# Designing a minibinder for a bacterial heme-binding protein

The surface that the binder covers on this bacterial heme-binding protein is built from helices and loops. It offers aromatic and aliphatic side chains, stretches of exposed backbone and a few acidic groups.

Target sequence: MYERLATITDAFAQELLDATVTRAEARGQRSAICIVDAAGELKAFRRMDGAAKLAVQISQDKAYTAVAFGMPTHAWHDFIKDDPPLRDGIVHTARLVVFGGGYPLAVGGEIIGAIGVSGGHYTDDMAVAEAAVELITDRTSALA

Starting binder, 64 residues: HLDENSPETYAQDARALREARARLDAGKMGEAVMLALSLEEQGLMTRRLNIRLGRAFNEYYQRQ

Here is the predicted structure of the unmutated complex.
């Protein structure tokens, strides 16, 4: 038996990067933006001029976390706030980010990759990253 | 180094996925997360397992 695994294409990753950069510009935010494929491997990356050095790695960690656990990075707080050993221990794990700015990218319920945005407060990072989620939603609606 | 294509690794991946899914089905997300983190730390996270665990966690998240 085998299982088909869909993953994001280069061309679509570039469209998502462009939409996300446009959103960041409109909001006055200088961001690092990372897209990983379904396996969590780096697919595309853009560092806007003026984006902080730490945002480079944080954007990648957000994308990885989102695809590895199949949920937005901001969703973690509700899952861990009442589990002190996990909440307190998870901050020591490499690559894991449990605050906003990372989103899985899904088509028809299937995760094809993830996006991570860093460069501002995590709520601003979320707003910028949502440009990619909105583009997927619009594209999927057009195909229906 | 981990040979992702060995029969042992396929069996290991299948066991890990079953254990994670069982915990998620029981509502024990914290235990499933700790399992996934342990596999990552031990260098036992194959590309195949990573994708399948992410799917399992997403299915759990969508049910909440």
């Amino acid at each position: 038996m085998y299982e088909r695994l869909a993953t994001i294409t280069d061309a679509f990753a570039q469209e998502l990067l462009d939409a996300t950069v446009t959103r960041a510009e409109a909001r006055g935010q200088r961001s690092a933006i990372c897209i990983v494929d379904a396996a969590g491997e780096l697919k595309a990356f853009r560092r806007m001029d003026g984006a902080a050095k730490l945002a480079v790695q944080i954007s990648q960690d957000k994308a990885y976390t989102a695809v590895a656990f199949g949920m937005p990075t901001h969703a973690w707080h509700d899952f861990i706030k009442d589990d002190p050993p996990l909440r307190d221990g998870i901050v020591h794990t490499a690559r894991l980010v449990v605050f906003g700015g990372g989103y899985p990218l899904a088509v028809g319920g299937e995760i094809i990759g993830a996006i991570g945005v860093s460069g501002g407060h995590y709520t601003d990072d979320m707003a910028v990253a949502e440009a990619a989620v909105e583009l997927i939603t619009d594209r999927t609606s057009a195909l229906a | 180094h981990l040979d992702e294509n060995s029969p042992e690794t396929y069996a290991q991946d299948a066991r890990a996925l079953r254990e994670a899914r069982a915990r998620l089905d029981a509502g024990k997300m914290g235990e499933a997360v700790m399992l996934a983190l342990s596999l990552e730390e031990q260098g036992l996270m194959t590309r195949r397992l990573n994708i399948r665990l992410g799917r399992a966690f997403n299915e759990y998240y969508q049910r909440q």

The binder meets this surface mainly through its helices 2 and 3, and every substitution is made in the binder. All binding effects are estimated from modeled structures, and none has been tested experimentally.

## Trial 1

Problem: What do I51Q and N58D, both in helix 3, do to the starting design?

Solution: Predicted binding is reduced. I51 originally rests against target L5, A38 and A39, while N58 hydrogen-bonds to the backbone of target G70. The variant cannot be placed reliably, so the cause is uncertain.

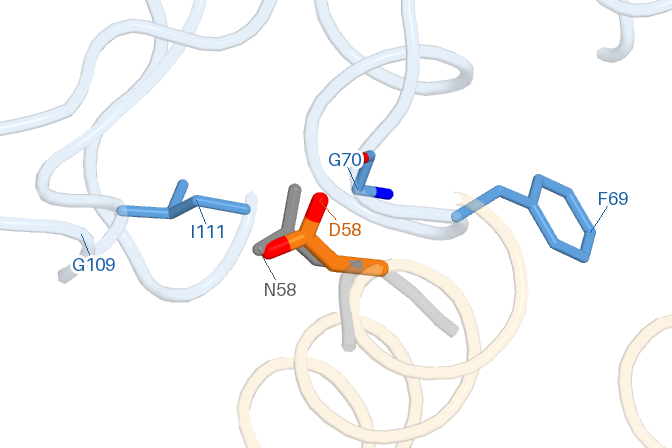
N58D near target G70 and I111, with the old side chain gray, the new one orange and target residues blue. The close-ups each come from a single predicted structure, whose polar contacts are dashed; the text counts only contacts that most of the models share.

## Trial 2

Problem: How does the starting design respond to I51K, L53F and G54E in helix 3?

Solution: Predicted affinity falls. No dependable complex emerges, though a charge at position 51 may suit the nonpolar target residues L5, A38 and A39 poorly.

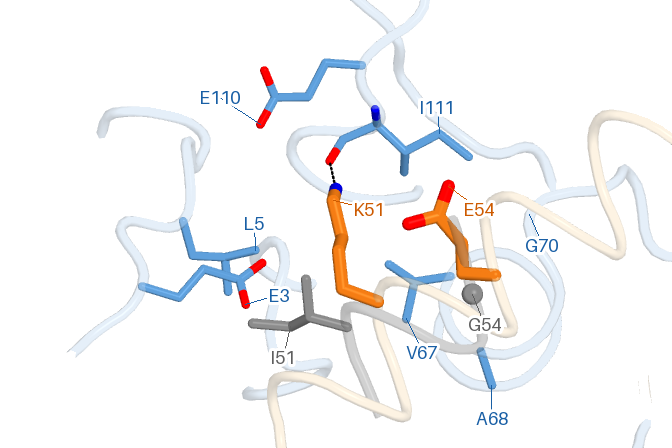
I51K and G54E near target L5, V67 and I111.

## Trial 3

Problem: What follows from M29F and M34R in helix 2, with R52H in helix 3?

Solution: The variant is predicted to bind far more tightly and becomes the best design so far. F29 keeps methionine's contacts with target M71 and F79 and adds W76, plausibly suiting this aromatic patch. R34 trades contact with target L86 for a salt bridge to D83. H52 hydrogen-bonds to target E3, which loses its salt bridges to binder positions 52 and 55. No single substitution can be credited.

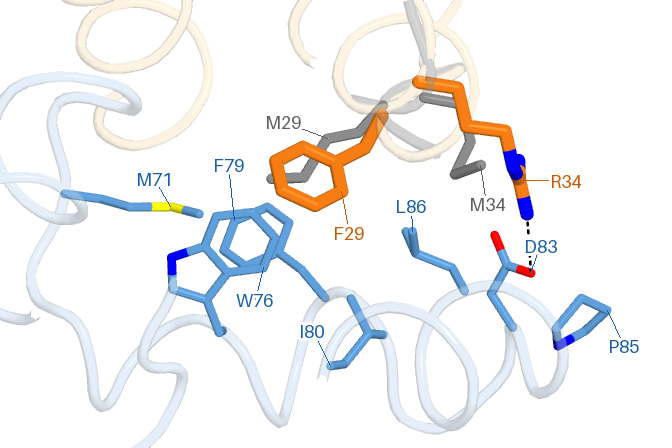
M29F and M34R near target W76, F79 and D83.

## Trial 4

Problem: How does this design fare with A36M in helix 2 and L53I in helix 3?

Solution: The pair is predicted to be very damaging. M36 adds target A68 to alanine's contact with F69, while position 53 still only grazes A68. These contacts do not explain the loss.

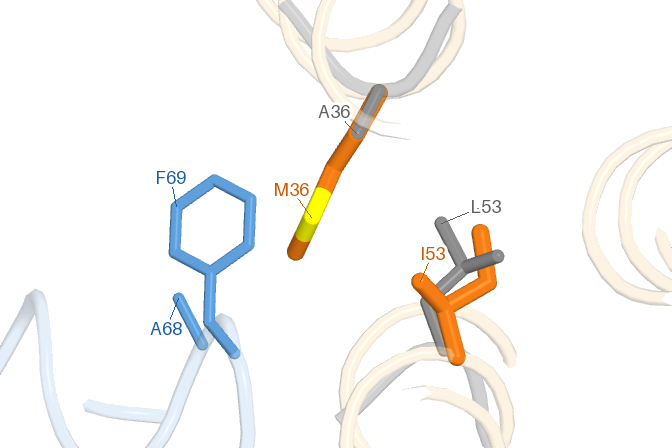
A36M and L53I beside target A68 and F69.

## Trial 5

Problem: What is the effect of G54Q with N58S?

Solution: They are predicted to weaken binding. Q54 gains a hydrogen bond to the target backbone at V67, and S58 keeps the one at G70 but no longer reaches I111. Binder A36, R47 and N50 also lose contacts, perhaps outweighing the gains.

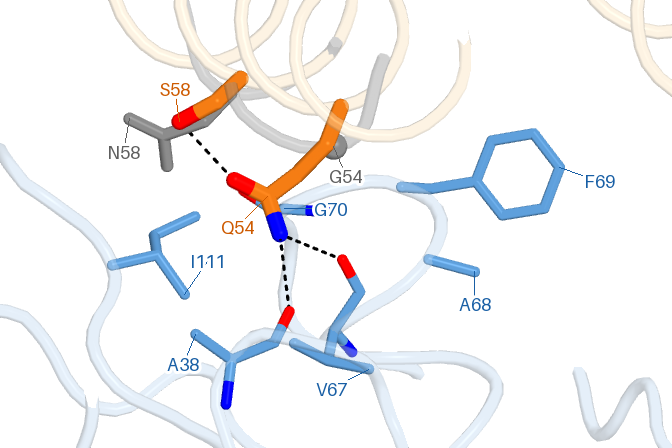
G54Q and N58S near target V67, G70 and I111.

## Trial 6

Problem: What happens with L37Y in helix 2 and F57I in helix 3?

Solution: Predicted affinity falls sharply. Beforehand, L37 lies against target T93 and L96, and F57 against F69. Reshaping either side chain may spoil that fit, but the variant's placement is uncertain.

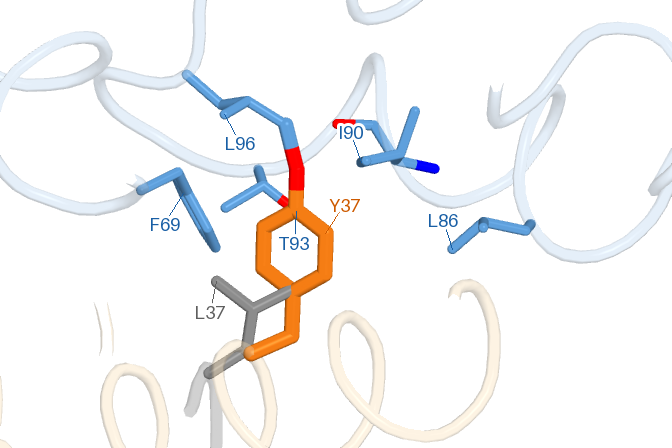
L37Y near target T93 and L96.

## Trial 7

Problem: How do V33I and E40Q in helix 2 combine with F57L?

Solution: Predicted binding is greatly reduced, with no trustworthy model of the complex. V33 normally nestles among target F69, W76 and L86, and F57 also meets F69, whereas E40 only brushes Y64. Disturbed packing around F69 is one possible cause.

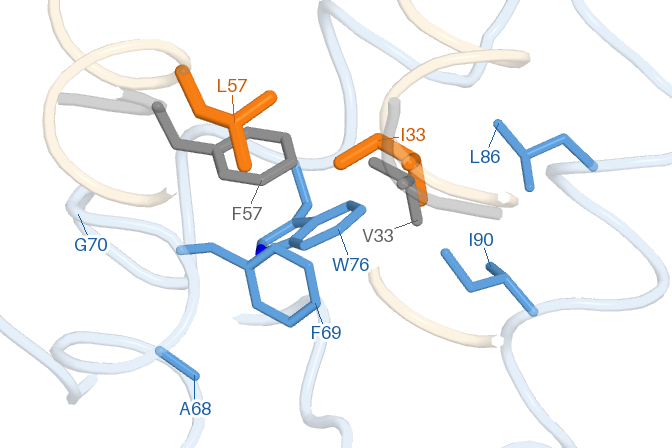
V33I and F57L near target F69, W76 and L86.

## Trial 8

Problem: What do N50F, G54L and F57W do along helix 3?

Solution: The variant is predicted to bind much more weakly. It replaces the asparagine that hydrogen-bonds to target A39 and enlarges the ring facing target F69. Without a reliable arrangement, the loss cannot be assigned to any one substitution.

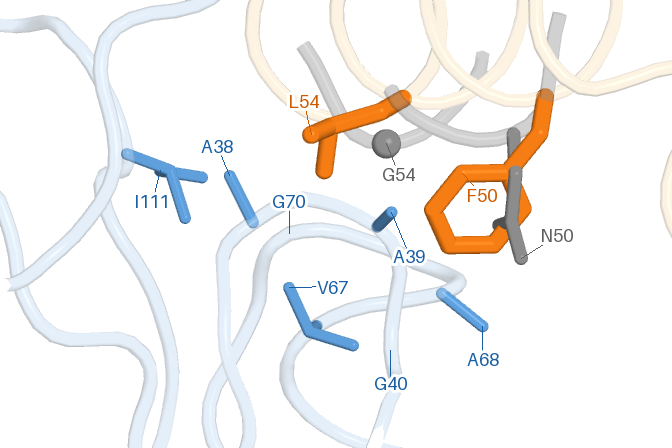
N50F and G54L near target A39, V67 and I111.

## Trial 9

Problem: What results from V33P, F57L and N58Y?

Solution: The set is predicted to be severely damaging. Its contacts are unresolved, but proline may distort helix 2, and the other substitutions replace side chains that engage target F69 and G70.

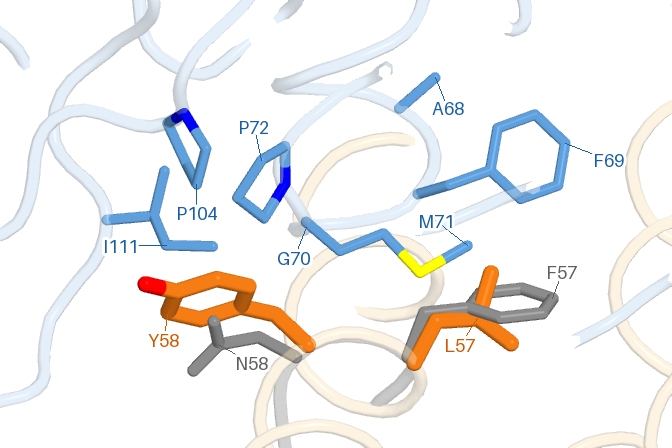
N58Y and F57L, overlaid on the earlier design's pose, near target F69, G70 and I111.

## Trial 10

Problem: How does R34K fare alongside Y60T, late in helix 3?

Solution: Predicted affinity falls steeply. K34 touches target L86 but lacks arginine's salt bridge to D83, and T60 scarcely reaches target F79, against which tyrosine rests. Either loss could matter.

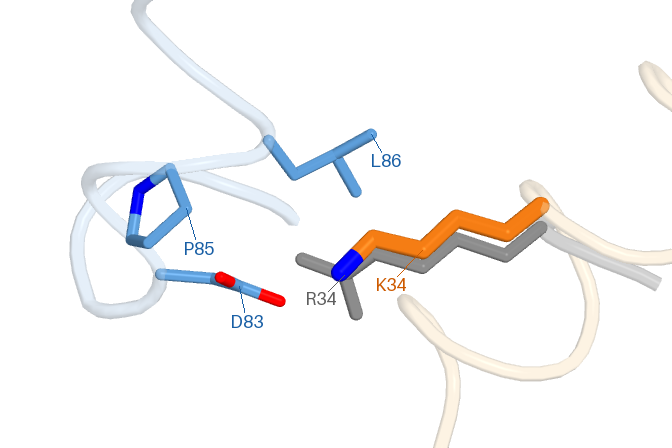
R34K near target D83, P85 and L86.

## Trial 11

Problem: What if R34K is paired with N50E?

Solution: This variant is predicted to bind more weakly. Here K34 keeps the bridge to target D83. E50 hydrogen-bonds to target Y64 instead of the A39 backbone, and binder R47 and I51 lose contacts with A39 and A38, respectively. A looser hold on that target loop may contribute.

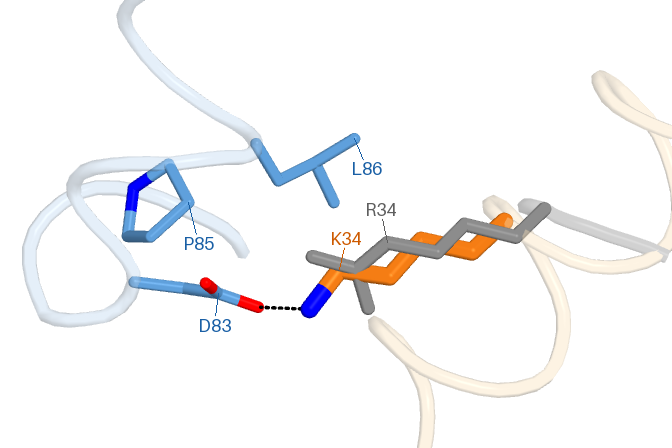
R34K beside target D83 and L86.

## Trial 12

Problem: What comes of combining N50F with G54R?

Solution: Predicted affinity rises greatly, and both substitutions join those of trial 3 in the best design so far. F50 gives up a backbone hydrogen bond to lie across target A39, Y64, V67 and A68. Where glycine hardly makes contact, R54 hydrogen-bonds to the target backbone at A38 and V67 and runs along V67, A68, G70 and I111. Fuller coverage of this largely nonpolar patch may explain the joint gain.

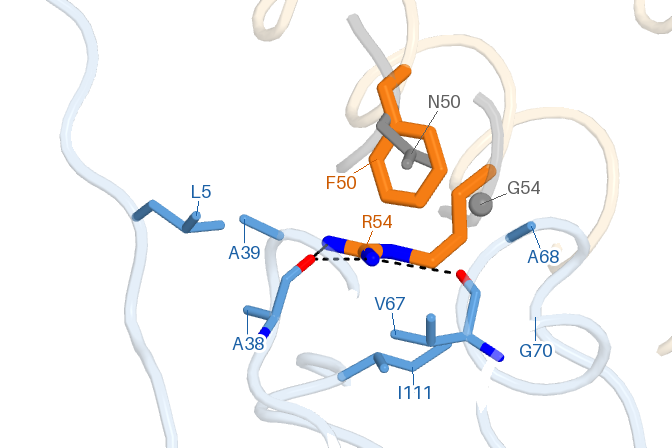
G54R and N50F near target A38, A39, V67 and A68.

## Trial 13

Problem: How does the updated design respond to I51V and N58F?

Solution: Predicted binding is reduced. V51 still touches target L5. F58 keeps contact with target G70 and I111 and adds G109, but cannot make asparagine's hydrogen bond to the G70 backbone, a plausible cost.

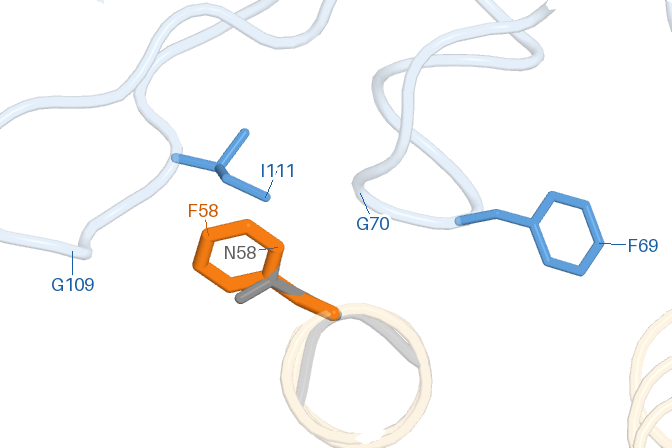
N58F near target G70, G109 and I111.

## Trial 14

Problem: What is the effect of F29Y, R47P and F50V?

Solution: Together they are predicted to weaken binding greatly. Y29 lacks the contact that F29 now makes with target I80, and V50 loses the ring's whole footprint. Position 47 has no lasting contact either way, although proline could disturb helix 3.

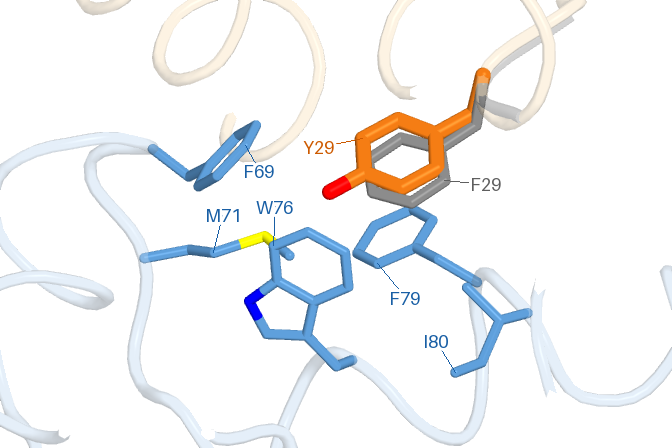
F29Y among target M71, W76, F79 and I80.

## Trial 15

Problem: How do F50I and I51V fare together?

Solution: The variant is predicted to bind far more weakly. V51 retains target L5, but I50 makes no stable contact, and binder R54 loses target A68. Isoleucine probably lacks the ring's reach and flat face.

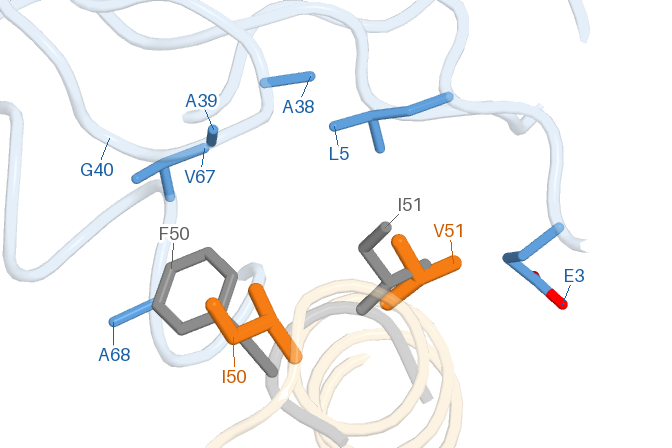
F50I and I51V near target L5, A39 and A68.

## Trial 16

Problem: What follows from F50W, R55H and F57R?

Solution: Predicted affinity falls substantially. W50 keeps target A39 and A68 but loses Y64 and V67, suggesting that ring shape matters. Position 55 stays peripheral. R57 gains hydrogen bonds to the target backbone at A68 and F69, yet brings a charge beside nonpolar F69 and M71, which may be costly.

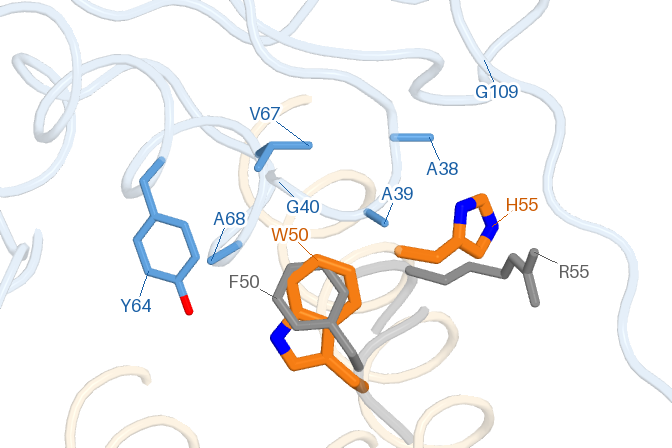
F50W and R55H near target A39, Y64, A68 and G109.

## Trial 17

Problem: What do V33E and F57E do?

Solution: They are predicted to be highly damaging. The variant finds no convincing placement. Both original side chains lean on target F69, where burying carboxylates would probably be unfavorable.

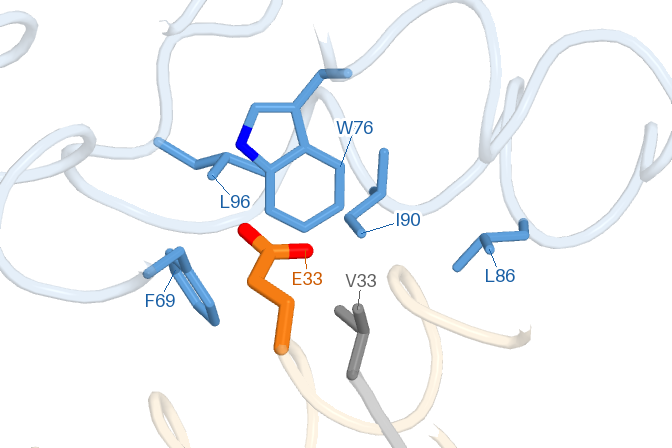
V33E near target F69, W76 and L86.

## Trial 18

Problem: What happens when R34M and R54G restore two starting residues?

Solution: Predicted binding is essentially unchanged, and the best design so far keeps its arginines. The salt bridge to target D83 and the backbone hydrogen bonds of R54 vanish, while binder R47 and I51 regain contacts on the target's A38–A39 loop, perhaps compensating. This hints that the earlier gains owe more to the substitutions that remain: F29, F50 and H52.

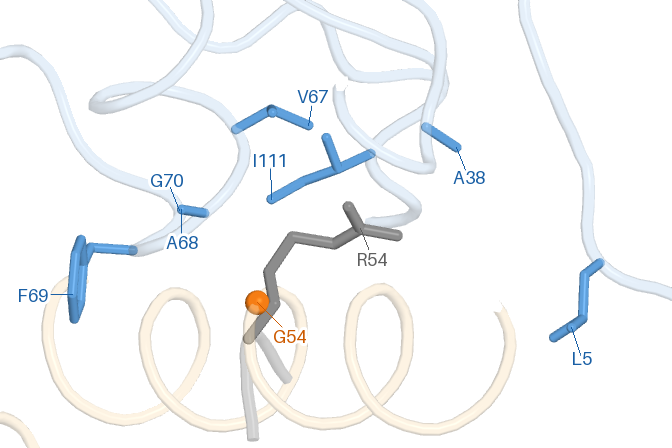
R54G near target A38, V67 and I111.

## Trial 19

Problem: How do V33I, E40N and F50L affect the design?

Solution: Predicted binding is sharply reduced. I33 keeps valine's partners, and N40 loses only a marginal contact with target Y64. L50, however, merely skims target A68, and binder L37 leaves target T93 and L96. Lost packing on both helices is a likely cause.

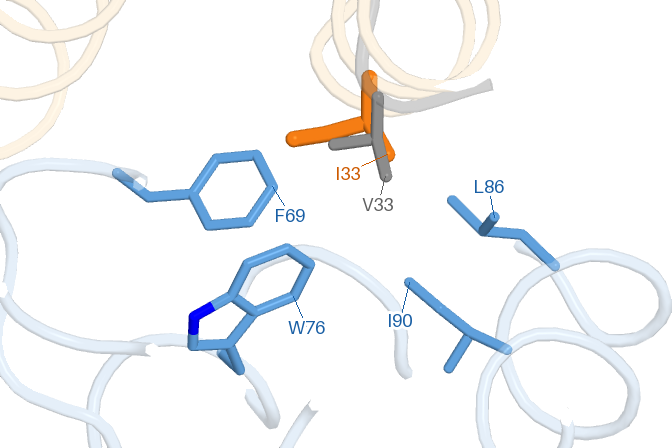
V33I among target F69, W76 and L86.

## What this target wants from a binder

The best design overall comes from trial 12. It carries M29F, M34R, N50F, R52H and G54R and is predicted to bind far more tightly than the start.

Final sequence: HLDENSPETYAQDARALREARARLDAGKFGEAVRLALSLEEQGLMTRRLFIHLRRAFNEYYQRQ

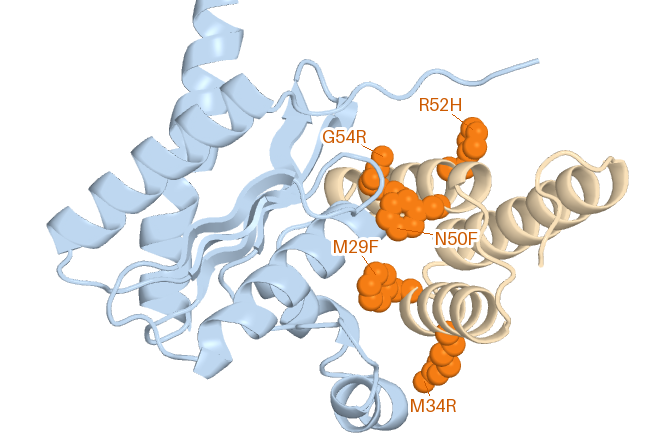
The final complex, with the target pale blue, the binder pale orange and side chains that differ from the start as orange spheres.

The predictions favor a closely fitted hydrophobic face. On helix 2, that means phenylalanine at 29 against target M71, W76, F79 and I80, valine at 33 against F69, W76 and L86, and leucine at 37 against T93 and L96. On helix 3, they favor phenylalanine at 50 over target A39, Y64, V67 and A68, isoleucine at 51 by L5, phenylalanine at 57 on F69, and tyrosines at 60 and 61 around F79, although 61 is never varied.

Among polar contacts, the favored design uses asparagine at 58 for the target's G70 backbone and histidine at 52 for target E3. The arginines at 34 and 54 make attractive bonds, yet removing both is predicted to be tolerated.

The predictions argue against aliphatic residues or tryptophan in place of F50, replacing F57, charged or polar side chains at 33 and 51, and proline within the helices. Because every trial combines substitutions, these preferences for individual positions remain inferences.